# Nanobody designs against a Chloroflexota HTH hxlR-type domain-containing protein

Target: MPEACATTPMGRAIRLIGDAWILLIIINLLRGPKRFNELQAFMGHISSKTLTQRLRVLEEMGFVQRRAFLEIPPRVEYHLTEKGQEFGEVIAAIEQFAQKNLSGLVEATKTGEPL

Starting nanobody: QVQLQESGGGLVQAGGSLRLSCAASGSLSSDSEMGWYRQAPGKEREFVAGILSSGVTNYADSVKGRFTISRDNAKNTVYLQMNSLKPEDTAVYYCAVFQDHRGDDVPEDEDDMDYWGQGTQVTVSS

Folding the sequences together gives this model.
Amino acid sequence: MPEACATTPMGRAIRLIGDAWILLIIINLLRGPKRFNELQAFMGHISSKTLTQRLRVLEEMGFVQRRAFLEIPPRVEYHLTEKGQEFGEVIAAIEQFAQKNLSGLVEATKTGEPL
Amino acid sequence: QVQLQESGGGLVQAGGSLRLSCAASGSLSSDSEMGWYRQAPGKEREFVAGILSSGVTNYADSVKGRFTISRDNAKNTVYLQMNSLKPEDTAVYYCAVFQDHRGDDVPEDEDDMDYWGQGTQVTVSS
């Protein structure tokens, strides 16, 4: 990605959309809150370190919020903020493109959802 | 930066007990996992036990029922109480930290760990 585009809103968007882990997190959270291990399971072979780092970026940018619940054992869930929900239109466009142009590919995601 | 210092290792007869301690200094996250790994001569390092700041624990099957991990969040110190020791427990025991863990389960993969201690030798004689 060109350095000149990195400081614009479009450049920042391209960096987010160009990260498969970020998109997969968003796709899963659009379906409702998820625990860390639920995200990890849906995303295949992502390490705990990588998933933690990507969730931290999304929290810092205000797209994702971490919620802790008092129970035994303690439960933590992640959910999209109102700002994060706005990714829904982007994901819908990707899904439409994938359905139209990529439906014959055998390496479709493990989520069972069209991409 | 986090520095880890293990203590409490030594020589003990089979059936005996030892208590390991690991004090963390520096900028330990409130959401950290602290844990113990061990490496016997000629073997790969393996997970022993881990604990989240919330108190959630996990143990390797080979040590369940014999080892107990605990944590003092105020002192940033993790402990491993090792009872009913066997010669198979002979290894260098390493303290490790996974900083800012965002999950509620204890990960076991050593490649996720951010910081390591220098290790303390535990030798169990038969």

The target site spans helices (Phe36, Asn37, Ser48, Lys49, Thr52, Leu55, Arg56, Glu59), strands (Arg66, Arg75, Val76, Tyr78) and loops (Arg35, Ser47, Pro73, Pro74). Numbering is sequential along each chain, not by an antibody scheme. All structures and binding effects here are computed, not measured.

Each design modifies the parent sequence, the best nanobody so far. Replacements lie in CDR3 unless noted.

## 1. H101Y

His101 has no assignable contacts because the starting nanobody lacks a reliable pose. H101Y is predicted to be strongly affinity-enhancing and becomes the parent sequence. Tyr101 rests against target Phe36, suggesting that aromatic packing helps settle the loop.

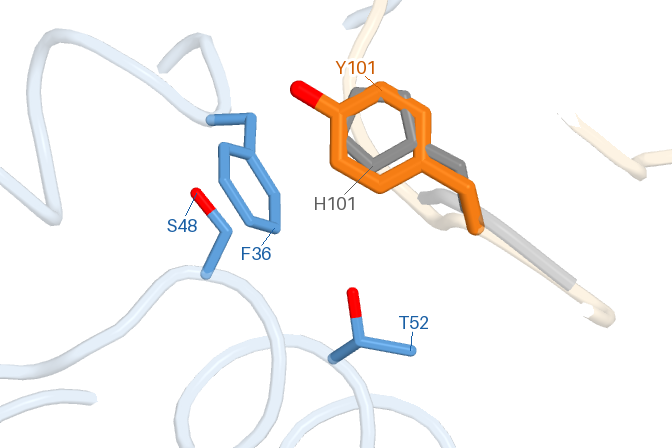
H101Y near target Phe36, Ser48 and Thr52, with the old side chain gray, the new one orange and target residues blue. These views use one predicted model apiece and draw its polar contacts as dashes; only those that persist from model to model count as bonds in the text.

## 2. S54R, G103D, D105I

Ser54 in CDR2 grazes target Pro74, Gly103 brushes target Phe36, and Asp105 hydrogen-bonds to target Asn37. With these replacements, the nanobody is expected to bind far more loosely, so the parent sequence stays. No dependable pose remains; crowding at position 103 is one possible cause.

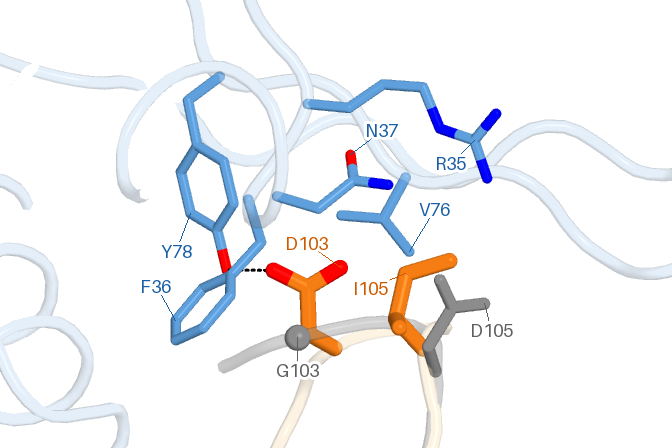
G103D and D105I near target Arg35, Phe36 and Asn37.

## 3. R102H, D104L, D112E

Arg102 lies across target Phe36, Thr52, Leu55, Arg56 and Tyr78 and salt-bridges Glu59. Asp104 pairs with target Arg35, and Asp112 hydrogen-bonds to the target Lys49 backbone. When modeled, the complex is greatly destabilized, and the design is dropped. Its pose is uncertain, perhaps because two salt bridges are removed together.

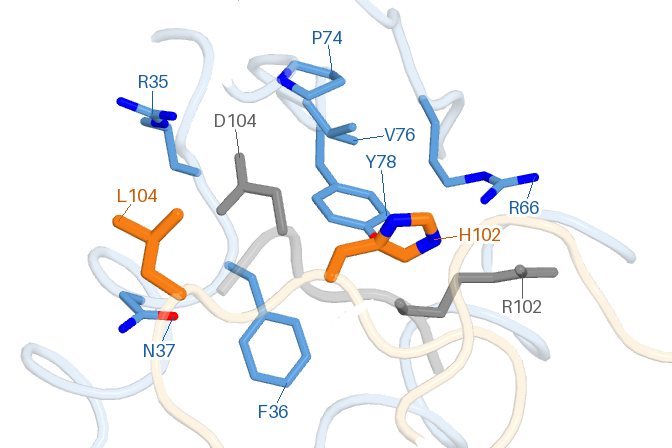
R102H and D104L near target Arg35, Phe36, Val76 and Tyr78.

## 4. F98N, D100N, Y101I

Phe98 contacts target Ser48, Lys49 and Thr52, Asp100 salt-bridges target Arg56, and Tyr101 meets target Phe36. The variant is predicted to be sharply affinity-lowering and is set aside. It cannot be placed reliably, plausibly reflecting the combined loss of two rings and a charge.

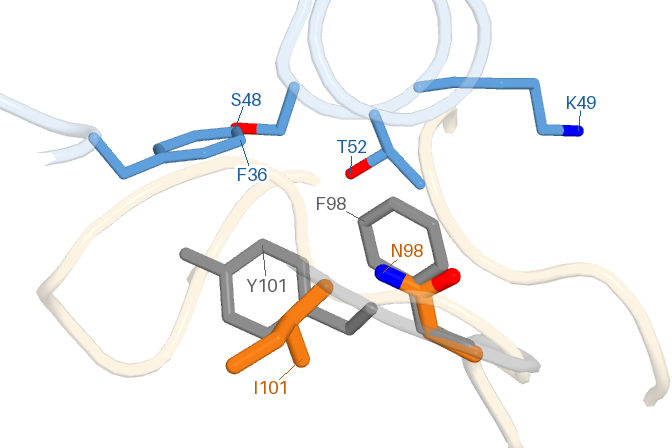
Y101I and F98N laid onto the parent's pose, near target Phe36, Ser48 and Lys49.

## 5. D105L

Asp105 hydrogen-bonds to target Asn37. With D105L, the nanobody is expected to bind more tightly, and the replacement is kept. Leu105 packs against target Asn37, while Arg102 gains packing with target Arg66 and Asp104 with target Arg75; Phe98 loses target Thr52. Leucine may help by avoiding the cost of partly burying a charge.

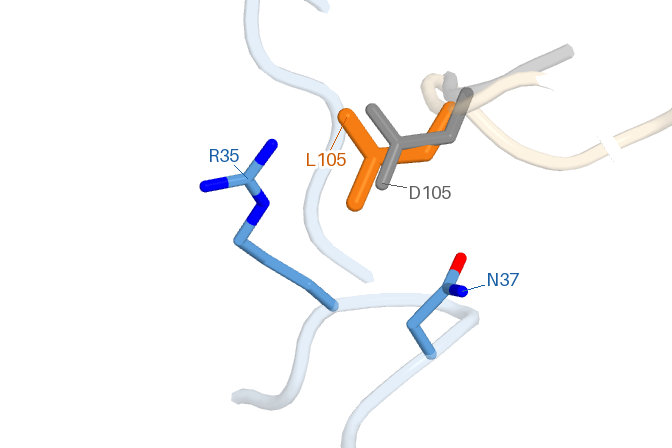
D105L beside target Arg35 and Asn37.

## 6. D100E, R102W, P107S

Asp100 salt-bridges target Arg56, and Pro107 grazes target Ser48. Arg102 pairs with target Glu59 but sits near the target's positive Arg56 and Arg66. The modeled complex is stabilized, and all three replacements carry forward.

Trp102 keeps the backbone hydrogen bonds to target Thr52 and Tyr78 and adds packing against Leu55, Glu59 and Tyr78. Glu100 and Ser107 make only light contact. A broad neutral ring probably fills the site while relieving repulsion, though its contribution is not isolated here.

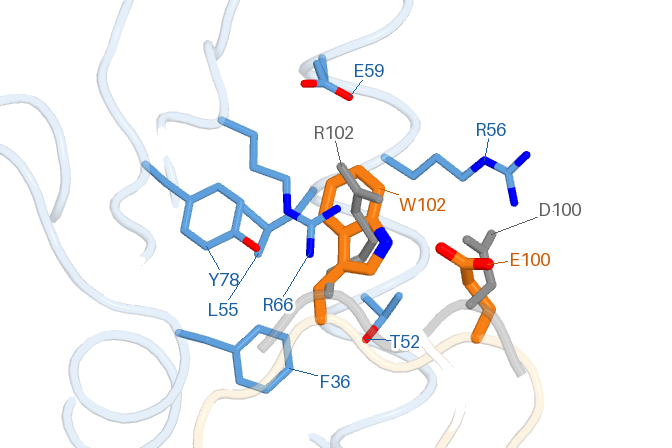
R102W and D100E among target Phe36, Leu55, Arg56, Glu59 and Tyr78.

## 7. D31R, S107K, D112K

Asp31 in CDR1 salt-bridges target Arg66, Ser107 brushes target Ser48, and Asp112 bonds to the target Lys49 backbone. The variant is predicted to be strongly affinity-lowering and is discarded. The pose changes: Arg31 pairs with target Glu59 but approaches Arg56, and neither lysine finds a steady partner. Added positive charge likely suits this basic surface poorly.

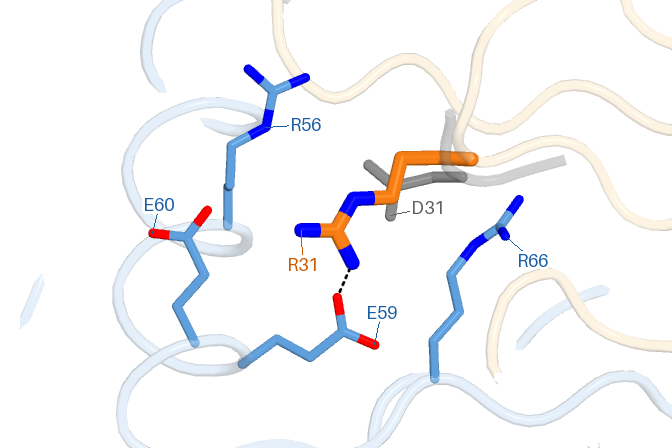
D31R near target Arg56, Glu59 and Arg66, with the parent laid onto the new pose.

## 8. Y101W

Tyr101 lies against target Phe36 and Ser48. With Y101W, predicted binding is much looser, so tyrosine stays. No trustworthy pose emerges, suggesting that the larger indole does not fit.

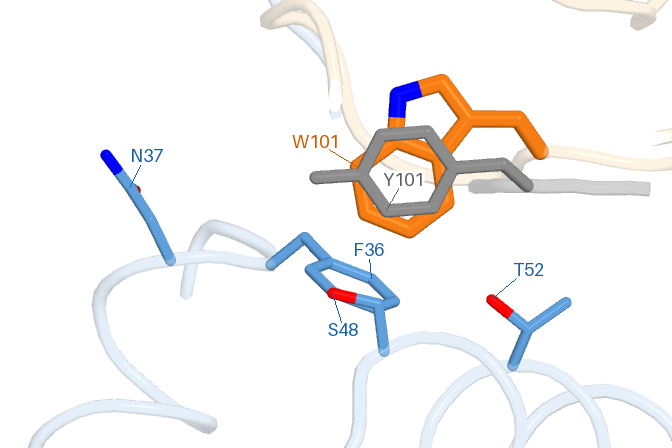
Y101W near target Phe36, Asn37 and Ser48.

## 9. W102Q

Trp102 contacts target Phe36, Thr52, Leu55, Arg56, Glu59, Arg66 and Tyr78. When W102Q is modeled, the complex is greatly destabilized, and tryptophan is retained. Gln102 hydrogen-bonds to target Arg66 and Tyr78 but packs only against Phe36. Polar bonds apparently cannot replace the ring's broad coverage.

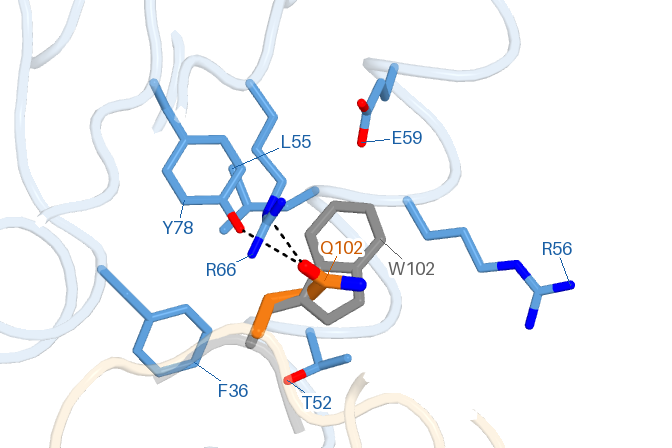
W102Q among target Phe36, Leu55, Arg66 and Tyr78.

## 10. G103E

Gly103 lightly touches target Phe36 and Asn37. G103E is computed to be severely affinity-lowering and is not kept. The pose becomes unreliable, perhaps because the loop needs glycine's small size or backbone freedom.

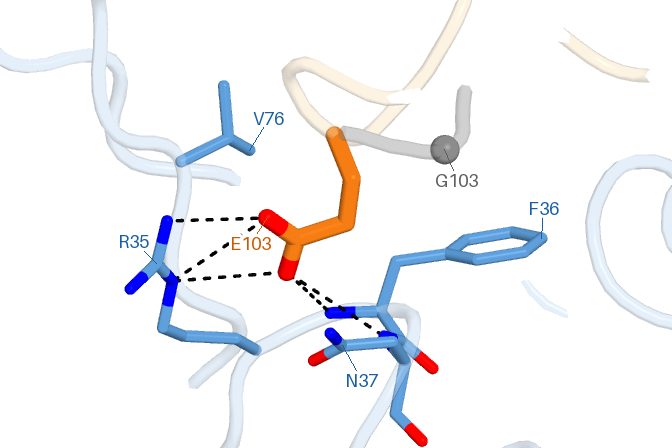
G103E near target Arg35, Phe36 and Asn37.

## 11. F98D, W102Y, L105Y

Phe98 rests on target Ser48 and Lys49, Trp102 spans target Phe36 through to Tyr78, and Leu105 contacts target Asn37. With these replacements, the nanobody is expected to bind more loosely, and the parent sequence stands.

Asp98 gains a salt bridge to target Lys49, but Tyr102 misses target Glu59 and Arg66, and Tyr101 loses target Phe36. Tyr105 still meets target Asn37. The lost packing may outweigh the new charge pair.

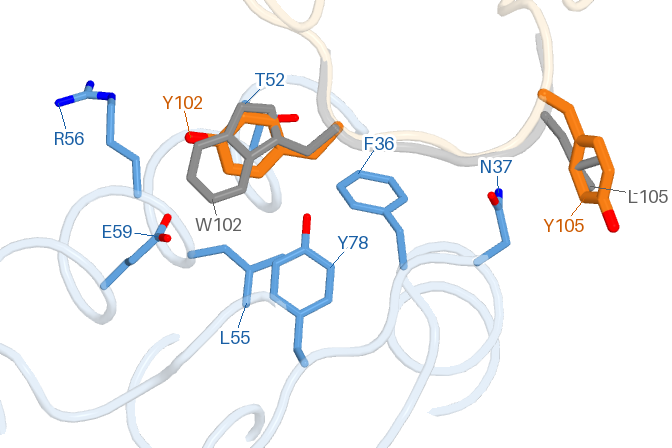
W102Y and L105Y near target Phe36, Asn37, Glu59 and Tyr78.

## 12. D112S

Asp112 hydrogen-bonds to the target Lys49 backbone. Modeling D112S gives a more stable complex, and this becomes the parent sequence. Ser112 bonds to the backbones of target Ser48 and Lys49 and packs against Lys49, so a small hydroxyl probably fits more closely. Elsewhere, Asp104 regains target Arg75 and Val76, while Leu105 loses its packing with target Asn37.

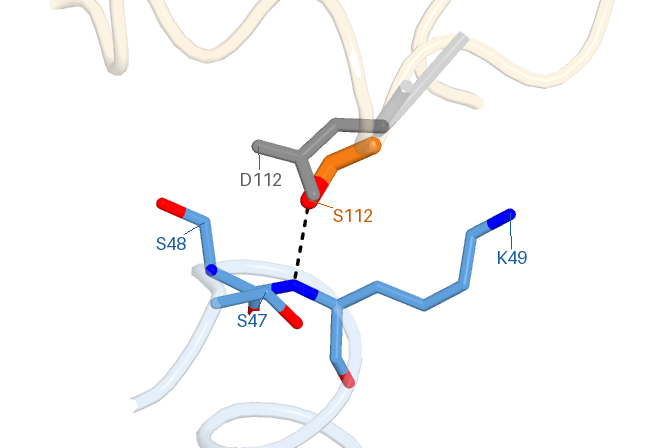
D112S beside target Ser47, Ser48 and Lys49.

## 13. G103S

Gly103 just brushes target Phe36. G103S is predicted to be strongly affinity-lowering, so glycine stays. Ser103 packs against target Phe36 and hydrogen-bonds to Asn37, while Ser112 loses its bond to target Ser48. These contacts do not explain so large a drop; backbone strain is possible.

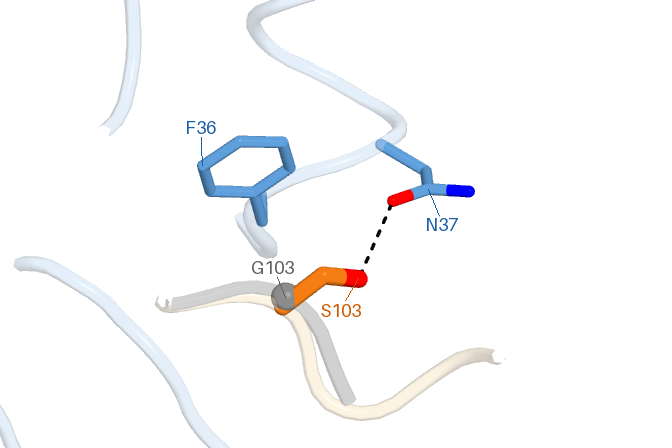
G103S beside target Phe36 and Asn37.

## 14. Y101V, G103D, D114N

Tyr101 contacts target Phe36 and Ser48, Gly103 grazes target Phe36, and Asp114 salt-bridges target Lys49. With these replacements, computed binding is far looser, and the design is dropped. No reliable pose remains. Losing glycine could suffice, so the other replacements cannot be judged separately.

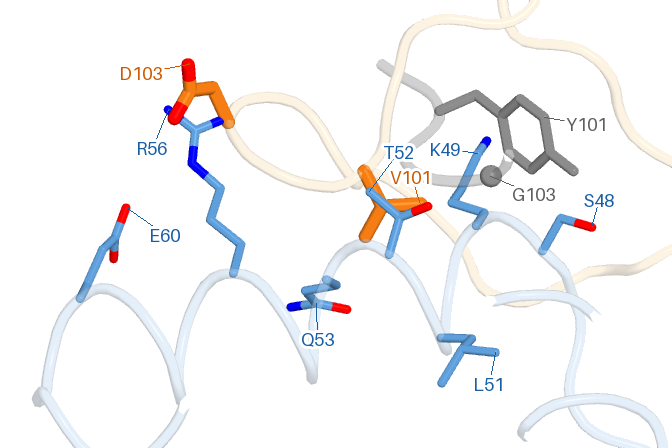
Y101V and G103D laid onto the parent's pose, with target Ser48, Lys49, Thr52 and Arg56.

## 15. D109V

Asp109 hydrogen-bonds to both the side chain and backbone of target Ser48. When D109V is modeled, the complex is greatly destabilized, leaving the parent sequence unchanged. The pose is uncertain, likely because valine's side chain can make neither bond.

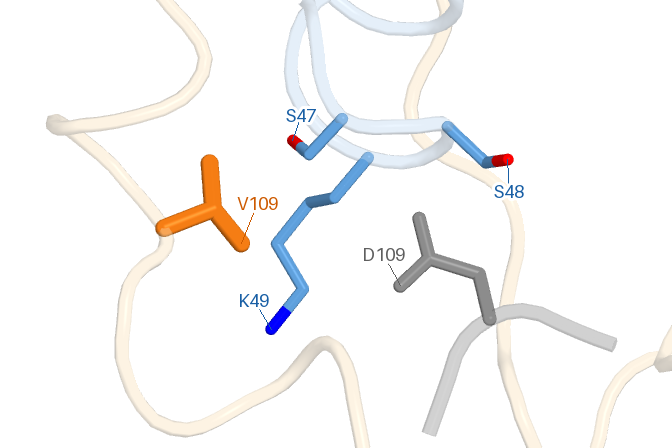
D109V laid onto the parent's pose, near target Ser47, Ser48 and Lys49.

## Best design and target preferences

Best sequence: QVQLQESGGGLVQAGGSLRLSCAASGSLSSDSEMGWYRQAPGKEREFVAGILSSGVTNYADSVKGRFTISRDNAKNTVYLQMNSLKPEDTAVYYCAVFQEYWGDLVSEDEDSMDYWGQGTQVTVSS

It carries D100E, H101Y, R102W, D105L, P107S and D112S. Its interface is confidently modeled, and its predicted binding is far better than the starting nanobody's.

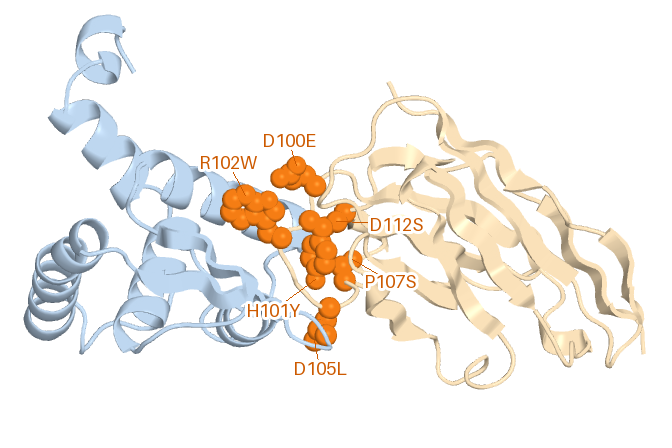
The final complex, with the target pale blue, the nanobody pale orange and side chains that differ from the start as orange spheres.

The predictions favor an aromatic CDR3 core: Tyr101 against target Phe36, Trp102 across the patch around target Leu55 and Tyr78, and then glycine at 103. Around target Ser48 and Lys49, they favor hydrogen bonds from Asp109 and a small Ser112, with Phe98 packed alongside. The binder's Asp31, Glu100, Asp104 and Asp114 pair with target Arg66, Arg56, Arg35 and Lys49, respectively, although none is tested alone. Leucine is preferred to aspartate at 105, despite making no lasting contact.

The predictions argue against a side chain at 103, a bulkier ring at 101, a smaller polar residue at 102, a nonpolar one at 109 and, more tentatively, added positive charge.